The binder covered a loop-rich surface of a bacterial DUF6228 family protein, where acidic and basic side chains lie among exposed hydrophobic ones. It was a 93-residue minibinder that faced the target with its first and third helices.

Target sequence: MVEEDKTSPAVHVGGGRPRAIKLCFHRLTRSFPEEQDDSMRDFLVTAHSEAVQIEVTVRPWAGDGLDVFLAELAEEFRGWNGARIWRSLERDLTLSAEHAGSHVQLTWGLHDRLPDDEWHFEATTDHAPGEAMRNLAIEMRTFLESEPLE

Starting binder sequence: DDDEELDDKIKKELIELMEQFAEVLKERRGIDIRFDPRKVNFKSSDELIDWFIDELEERDNPEDAREFKRYFKGLKERLRARYERRYRRRRRR

The two are predicted to dock like this:
């Protein structure tokens, strides 16, 4: 069986060093594939490095506004005080954003699914304010609007 | 009592999630749901869900509204299970 997976839509975040955590948003799928008119979408978020591999499924409608949240951060390139928080509707994925002077620090939380909610994992990625954040928001929107695999 | 208190916590969390959802809906589809929980008295989380879905049906297509109803009912049950586990932990004194 031959598989071609290099062309699947994805968003890659982090991973500038061999030991750095890399996040991958990929495999957009229908949440209820057995139902004809399912408008809900799931996607996978994986966090991995040489030491770690963690995967969660996020079940959003329209990404639960993750792309909008990122776009809003990009518009505030001059900075903000404290943390800006986004959470997926089921809390599978969380994001805390702090403006650290010359860059934006994003802390991604991957969480055990409801109702168990027994563990979580956090990974931090750094981004230049402004254009880099805008590009991330655009990439996320493009992924979320892509054709689901099934 | 305990069931009513639990339902109130679920209802409050659902309100926050629905506000988030409504903001996304406005951005993505231009649909403006005037969501002000202080102006509407809901007796239960089920009434809240039914109301919100009725608003969606009036402004979006019915097939999407049925999927969202299924989704929010499932989410309610998962939230209920989490709060019941937390409640049991607190009562162990």
């Amino acid at each position: 069986m031959v598989e071609e997976d290099k062309t699947s839509p994805a968003v890659h975040v982090g991973g500038g060093r061999p030991r750095a955590i890399k996040l991958c948003f990929h495999r957009l799928t229908r949440s209820f594939p057995e139902e004809q008119d399912d408008s809900m979408r799931d996607f996978l978020v994986t966090a991995h490095s040489e030491a770690v591999q963690i995967e969660v499924t996020v079940r959003p409608w329209a990404g639960d506004g993750l792309d909008v949240f990122l776009a809003e951060l990009a518009e505030e390139f001059r900075g903000w005080n404290g943390a800006r928080i986004w959470r997926s509707l089921e809390r599978d994925l969380t994001l805390s954003a702090e403006h650290a002077g010359s860059h934006v620090q994003l802390t991604w939380g991957l969480h055990d699914r409801l109702p168990d909610d027994e563990w979580h994992f956090e990974a931090t990625t750094d981004h230049a304010p402004g254009e880099a954040m805008r590009n991330l928001a655009i990439e996320m929107r493009t992924f979320l609007e892509s054709e689901p695999l099934e | 009592d305990d069931d009513e208190e639990l339902d109130d916590k679920i209802k409050k969390e659902l309100i926050e999630l629905m506000e988030q959802f409504a903001e996304v809906l406005k951005e993505r589809r231009g649909i403006d749901i005037r969501f002000d929980p202080r102006k509407v008295n809901f007796k239960s989380s089920d009434e809240l869900i039914d109301w919100f879905i009725d608003e969606l049906e009036e402004r979006d297509n019915p097939e999407d509204a049925r999927e969202f109803k299924r989704y929010f009912k499932g989410l309610k049950e998962r939230l209920r299970a989490r709060y019941e586990r937390r409640y049991r932990r607190r009562r162990r004194r």

All structures and effects on binding described here were predicted by computation, not measured in a laboratory. Each variant was made from, and compared with, the best design up to that point, called the working design. Replacements always refer to the binder.

## Variant 1: position 81

Ala81→Val was predicted to be tolerated, with little effect on binding. In helix 3, alanine had rested against the target's Pro115, whereas valine found no steady partner. Salt bridges appeared elsewhere, to the target's Arg91 and Asp116, and may have offset that small loss. The starting sequence remained the working design.

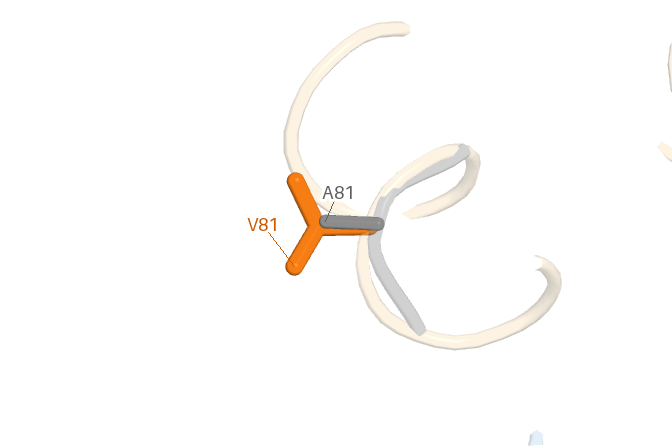
Ala81→Val, with the old binder laid onto the new pose and no target residue near enough to draw; close-ups show old side chains in gray, new ones in orange and target residues in blue. In every panel, a dashed line is a polar contact in that particular model; the discussion ignores those that don't recur across predictions.

## Variant 2: position 63

With Glu63→Asp, predicted binding was essentially unchanged. The helix 3 glutamate had lain near the target's Asp37, an unfavorable pairing of negative charges. The shorter aspartate withdrew from it but formed no lasting interaction of its own, and it was not adopted.

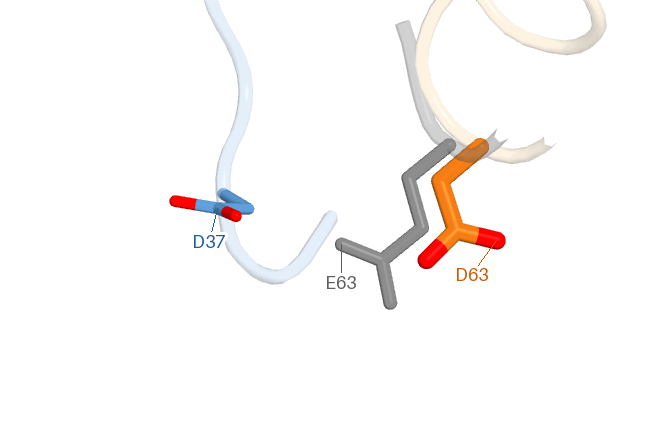
Glu63→Asp beside the target's Asp37.

## Variant 3: position 17

Leu17→Gln raised predicted affinity sharply. In helix 1, leucine had made a nonpolar contact with the target's Leu89, and glutamine instead hydrogen-bonded to that residue's backbone. The pose shifted, bringing the binder's Gln20 against the target's Arg91 and the binder's Glu67 against the target's Ser39. An amide able to pair with the loop backbone probably anchored helix 1 more precisely, though the shift may also have contributed. This variant became the working design.

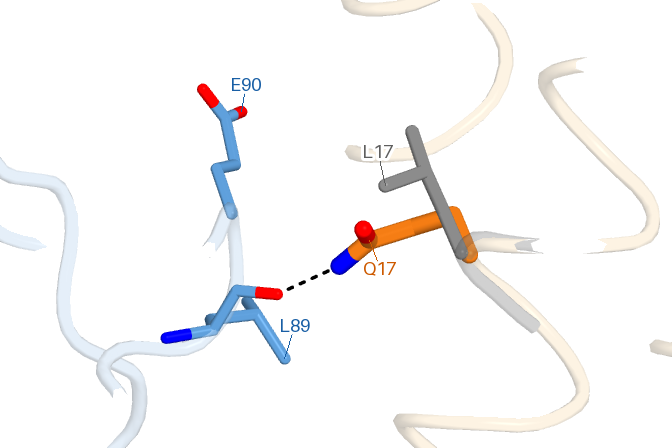
Leu17→Gln near the target's Leu89 and Glu90, with the old binder laid onto the new pose.

## Variant 4: position 82

Arg82→Lys was predicted to be harmless but brought no clear gain. Arginine had lain against the target's Leu114 and Pro115. Lysine preserved the proline contact and hydrogen-bonded to the Leu114 backbone, suggesting that either long, basic side chain suited this loop. The working design retained arginine.

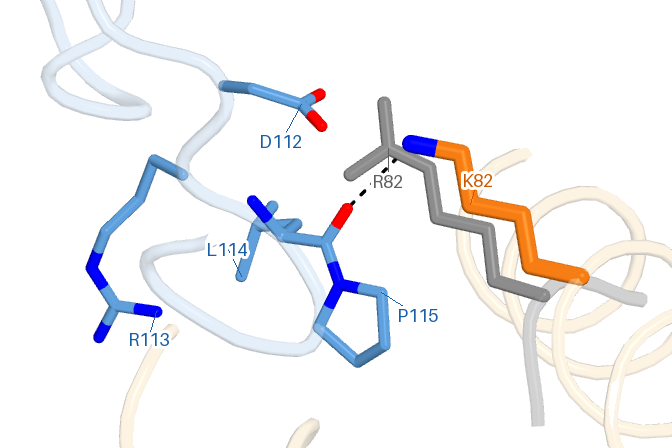
Arg82→Lys alongside target residues Asp112, Arg113, Leu114 and Pro115.

## Variant 5: positions 67 and 68

Together, Glu67→Asp and Phe68→Glu were predicted to be severely damaging. Glu67 had hydrogen-bonded to the side chain and backbone of the target's Ser39, while Phe68 had nestled against the target's Met40 and Trp61. The variant could not be placed reliably on the target, so its contacts were unknown. Shortening the hydrogen-bonding side chain and putting a charge against a hydrophobic patch were both plausible causes. Neither replacement was kept.

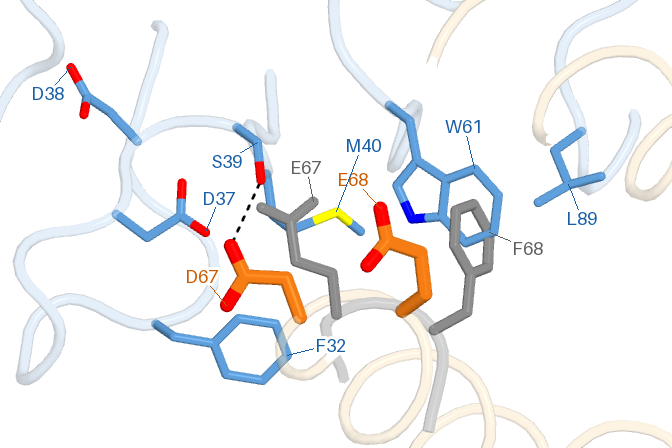
Glu67→Asp and Phe68→Glu, with target residues including Asp38, Ser39, Met40 and Trp61.

## Variant 6: positions 13 and 63

Predicted affinity rose with Glu13→Ala and Glu63→Lys. Position 13, in helix 1, had no stable target contact before or after. Position 63 had also been free in the working design, but lysine reached the target's Asp37 and hydrogen-bonded to its backbone. A positive side chain should suit this acidic loop, although the two replacements were not tested separately. The binder's Arg28 and Arg82 also gained salt bridges, to the target's Asp64 and Asp112 respectively. Both replacements were carried forward.

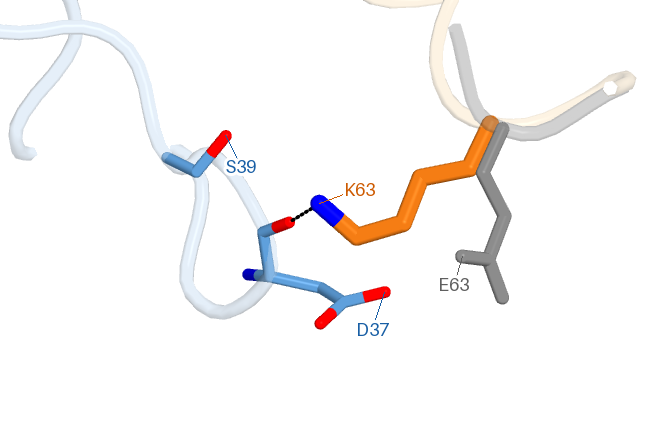
Glu63→Lys with the target's Asp37 and Ser39.

## Variant 7: positions 79 and 83

The combination of Leu79→Asn and Tyr83→Leu left predicted binding about the same. Both original helix 3 residues had touched the target's Pro115; asparagine still did, but leucine at 83 did not. The binder's Gln17 also lost its bond to the target's Leu89 backbone, while its Glu67 gained one to the target's Trp61. Gains and losses may have balanced, and the working design stood.

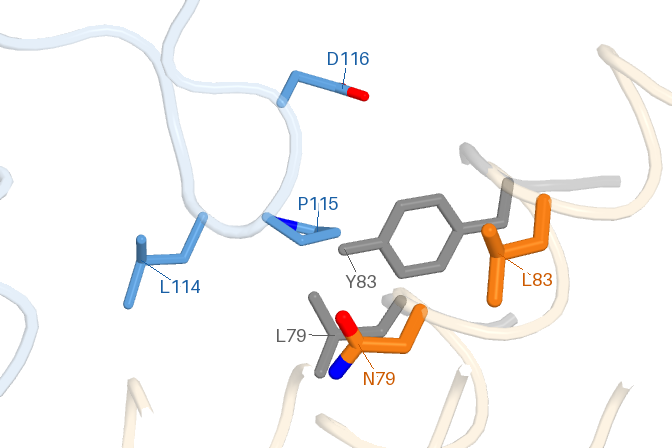
Leu79→Asn and Tyr83→Leu near the target's Leu114, Pro115 and Asp116.

## Variant 8: positions 7, 20, 64 and 82

Asp7→Glu, Gln20→Phe, Asp64→Glu and Arg82→Lys were jointly predicted to be advantageous. In helix 1, Gln20 had touched the target's Arg91, and phenylalanine extended that contact to Arg87 and Leu89. An aromatic ring can lie against both leucine and the long arms of arginines. The binder's Gln17 also gained a hydrogen bond to the target's Arg91.

Position 7 stayed off the interface, and position 64 remained against the target's Trp61. Lys82 held the target's Leu114 backbone and Pro115 but lacked arginine's salt bridge to Asp112. Phe20 offered the likeliest explanation, though it was not isolated. All four replacements entered the working design.

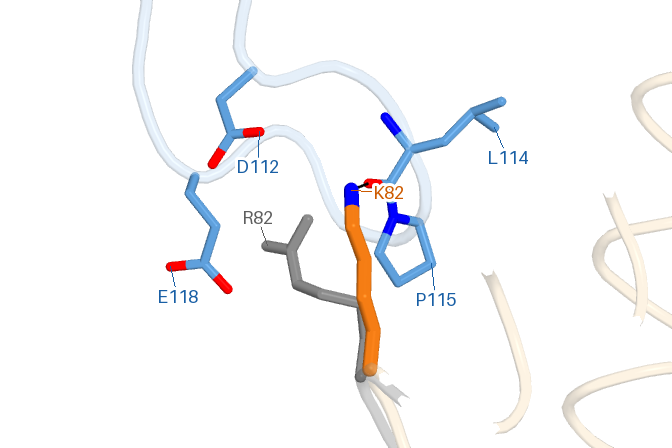
Arg82→Lys with the target's Asp112, Leu114, Pro115 and Glu118.

## Variant 9: position 78

Arg78→Ser was expected to reduce affinity. The helix 3 arginine had formed a salt bridge with the target's Glu90 and lain against its Arg59, despite their shared charge. Serine was too short to engage either. The bridge and packing apparently outweighed the repulsion, and Arg78 was retained.

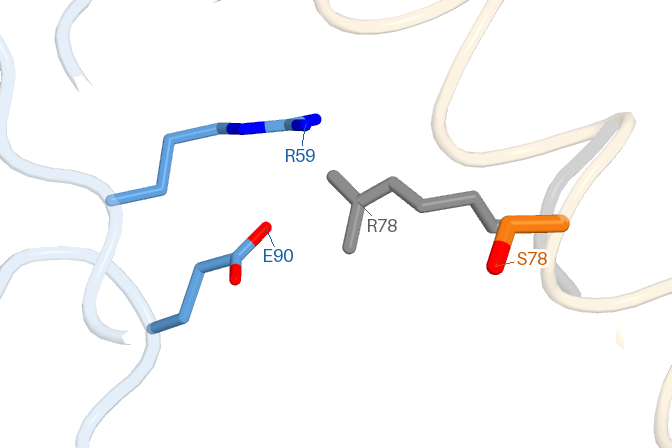
Arg78→Ser opposite the target's Arg59 and Glu90.

## Variant 10: position 17

Predicted affinity fell with Gln17→Asn. Glutamine had hydrogen-bonded to the target's Leu89 backbone and to Arg91, whereas asparagine only grazed Leu89, Glu90 and Leu114. Both side chains end in an amide, so the loss of one methylene probably left that group short of its partners. Glutamine stayed in the working design.

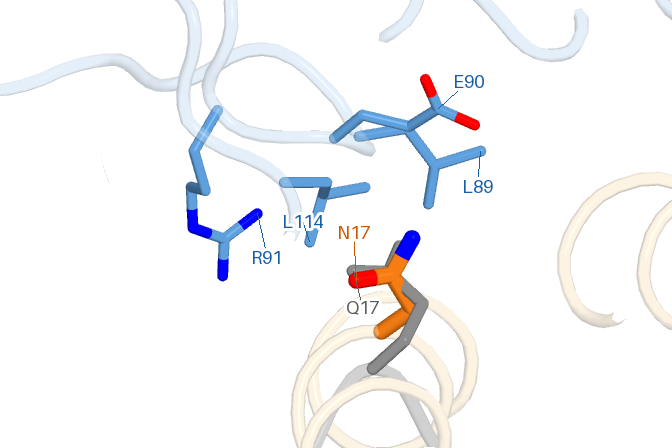
Gln17→Asn among the target's Leu89, Glu90, Arg91 and Leu114.

## Variant 11: positions 21, 67, 70 and 75

With Phe21→Tyr, Glu67→Met, Arg70→Asp and Leu75→Ile, predicted binding was greatly reduced. Met67 lay against the target's Phe32, Asp38 and Met40 but could not reproduce glutamate's hydrogen bonds to Ser39 and Trp61. Asp70 gave up arginine's salt bridges to the target's Glu35 and Asp38 and placed a negative charge near Glu35.

Tyr21 added the target's Trp61 to an existing Leu89 contact, and Ile75 settled against the target's Leu114, which leucine had only brushed. The added packing seemingly failed to compensate for the lost polar interactions, although no single replacement could be blamed. The variant was discarded.

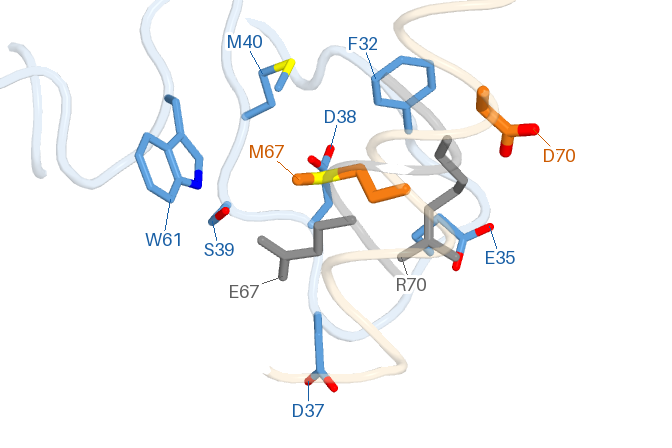
Glu67→Met and Arg70→Asp, with target residues including Phe32, Glu35, Asp38, Ser39 and Trp61.

## Variant 12: positions 63, 64, 68 and 70

Lys63→Glu, Glu64→Asp, Phe68→Tyr and Arg70→Asp were together predicted to be harmful. Glu63 lost lysine's hold on the target's Asp37, and Asp70 again exchanged salt bridges for repulsion from the target's Glu35. Positions 64 and 68 both lost contact with the target's Trp61, with tyrosine only skimming Met40. Reversing two positive charges beside an acidic loop and uncovering the tryptophan could each have contributed. None was adopted.

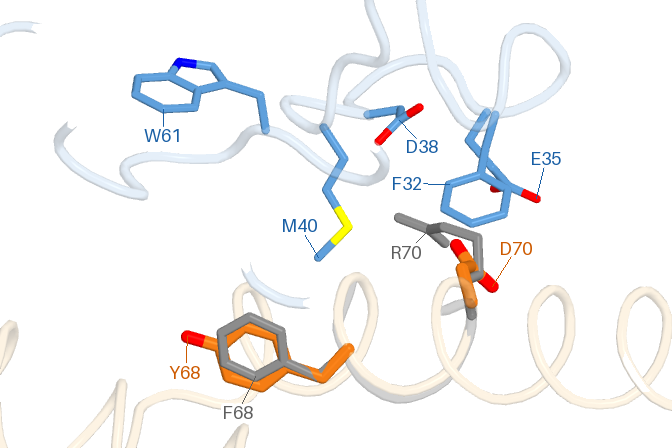
Arg70→Asp and Phe68→Tyr with the target's Phe32, Glu35, Asp38, Met40 and Trp61.

## Variant 13: positions 63, 67, 75 and 82

Predicted affinity fell steeply with Lys63→His, Glu67→Lys, Leu75→Asp and Lys82→Met. His63 scarcely reached the target's Asp37. Lys67 kept a hydrogen bond to the target's Ser39 but lost those to its backbone and to Trp61. Asp75 put a negative charge near the target's Glu90, where leucine had made only light contact, and Met82 stayed on the target's Pro115 without bonding to the Leu114 backbone.

The binder's Gln17 lost its hydrogen bonds as well. The damage appeared to be spread across both helices, and the working design was left as it was.

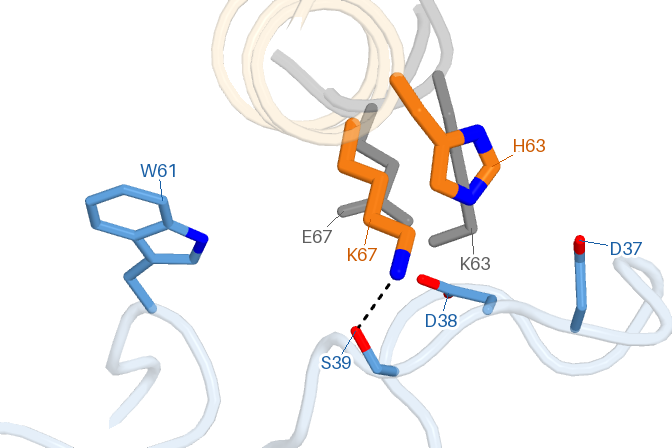
Glu67→Lys and Lys63→His near the target's Asp37, Asp38, Ser39 and Trp61.

## Variant 14: positions 20 and 28

The pair Phe20→Leu and Arg28→Ser was predicted to be damaging. Leucine kept the contact with the target's Arg91 but not those with Arg87 and Leu89. Further along helix 1, Arg28 had hydrogen-bonded to the backbone of the target's Asp64 and Arg87, whereas serine made only a glancing contact with Trp61. Both smaller side chains probably loosened this helix, and neither was carried forward.

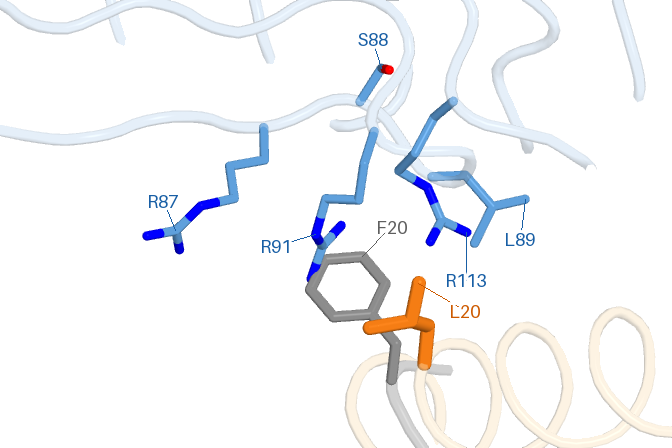
Phe20→Leu with target residues including Arg87, Leu89 and Arg91.

## Variant 15: position 83

Tyr83→Lys lowered predicted affinity. The tyrosine ring had rested on the target's Pro115, and lysine made no persistent contact. However, leucine had lost the same contact in variant 7, alongside Leu79→Asn, without a net penalty, so the contacts did not fully explain this result. Tyrosine was kept.

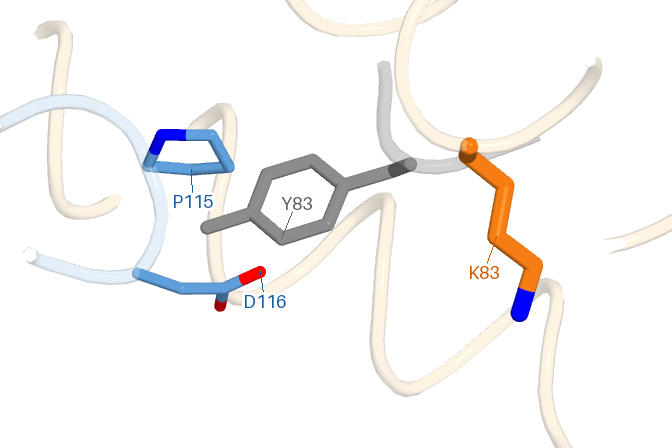
Tyr83→Lys beside the target's Pro115 and Asp116.

## Variant 16: positions 75 and 78

Leu75→Tyr with Arg78→Asp was expected to reduce affinity. Tyrosine made fuller contact than leucine with the target's Glu90 and Leu114. Aspartate left the target's Arg59 and Glu90, instead pairing with Arg113 and touching Leu114. Meanwhile, the binder's Gln17 and Phe20 both lost the target's Arg91. As with serine at 78, losing the Glu90 bridge was a plausible cost, though tyrosine's share was unknown. The working design did not change.

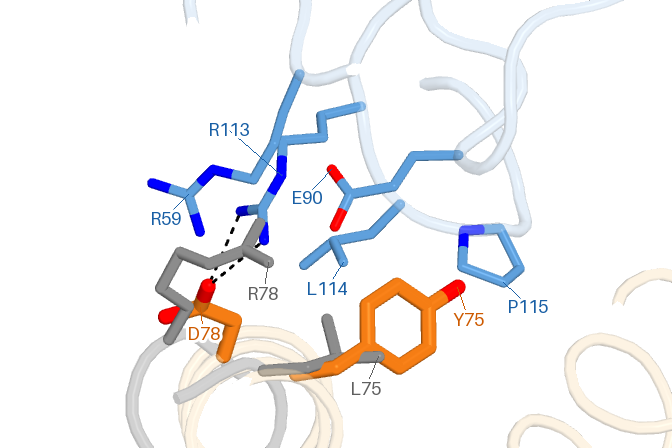
Arg78→Asp and Leu75→Tyr with the target's Arg59, Glu90, Arg113, Leu114 and Pro115.

## Variant 17: positions 68 and 79

Phe68→Val and Leu79→Ile were together predicted to be helpful. Each preserved its predecessor's contact, Val68 with the target's Trp61 and Ile79 with its Pro115. The gains lay in helix 1, where Gln17, Phe21 and Val24 newly met the target's Leu114, Trp61 and Leu89, respectively. A smaller hydrophobic residue at 68 may have let that helix settle closer, but the two effects were not separated. Both replacements were retained.

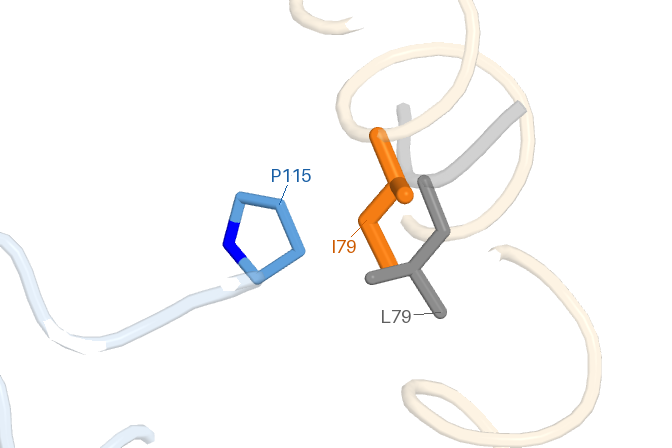
Leu79→Ile against the target's Pro115.

## The final design and the target's preferences

Variant 17 was the best design overall, with a confidently modelled interface and predicted binding far stronger than at the start. It carried Asp7→Glu, Glu13→Ala, Leu17→Gln, Gln20→Phe, Glu63→Lys, Asp64→Glu, Phe68→Val, Leu79→Ile and Arg82→Lys.

Final binder sequence: DDDEELEDKIKKALIEQMEFFAEVLKERRGIDIRFDPRKVNFKSSDELIDWFIDELEERDNPKEAREVKRYFKGLKERIRAKYERRYRRRRRR

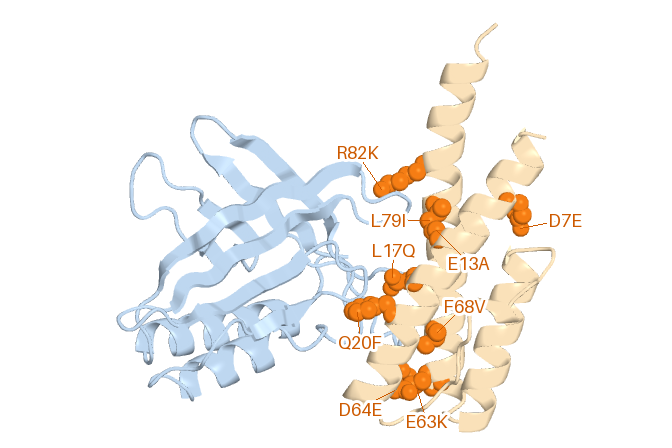
The final complex, with the target in pale blue, the binder in pale orange and side chains that differ from the start as orange spheres.

On helix 1, the predictions most clearly favored glutamine at 17, long enough to hydrogen-bond to the target's Leu89 backbone and Arg91. Grouped replacements also supported an aromatic ring at 20, spanning the target's Arg87, Leu89 and Arg91, and arginine at 28, reaching its Asp64.

On helix 3, they favored arginine at 78, paired with the target's Glu90. Less direct evidence supported Lys63 and Arg70 along the acidic loop from Glu35 to Asp38, Glu67 bonded to the target's Ser39 and Trp61, and a nonpolar residue such as valine at 68 against that tryptophan. Around the target's Pro115, the preferred set was isoleucine at 79, lysine or arginine at 82, and tyrosine rather than lysine at 83.

The predictions argued against shortening the side chains at 17 or 78, giving up the hydrogen bonds of Glu67, and introducing acidic residues at 68, 70, 75 or 78, although those acidic replacements were tested only in combinations.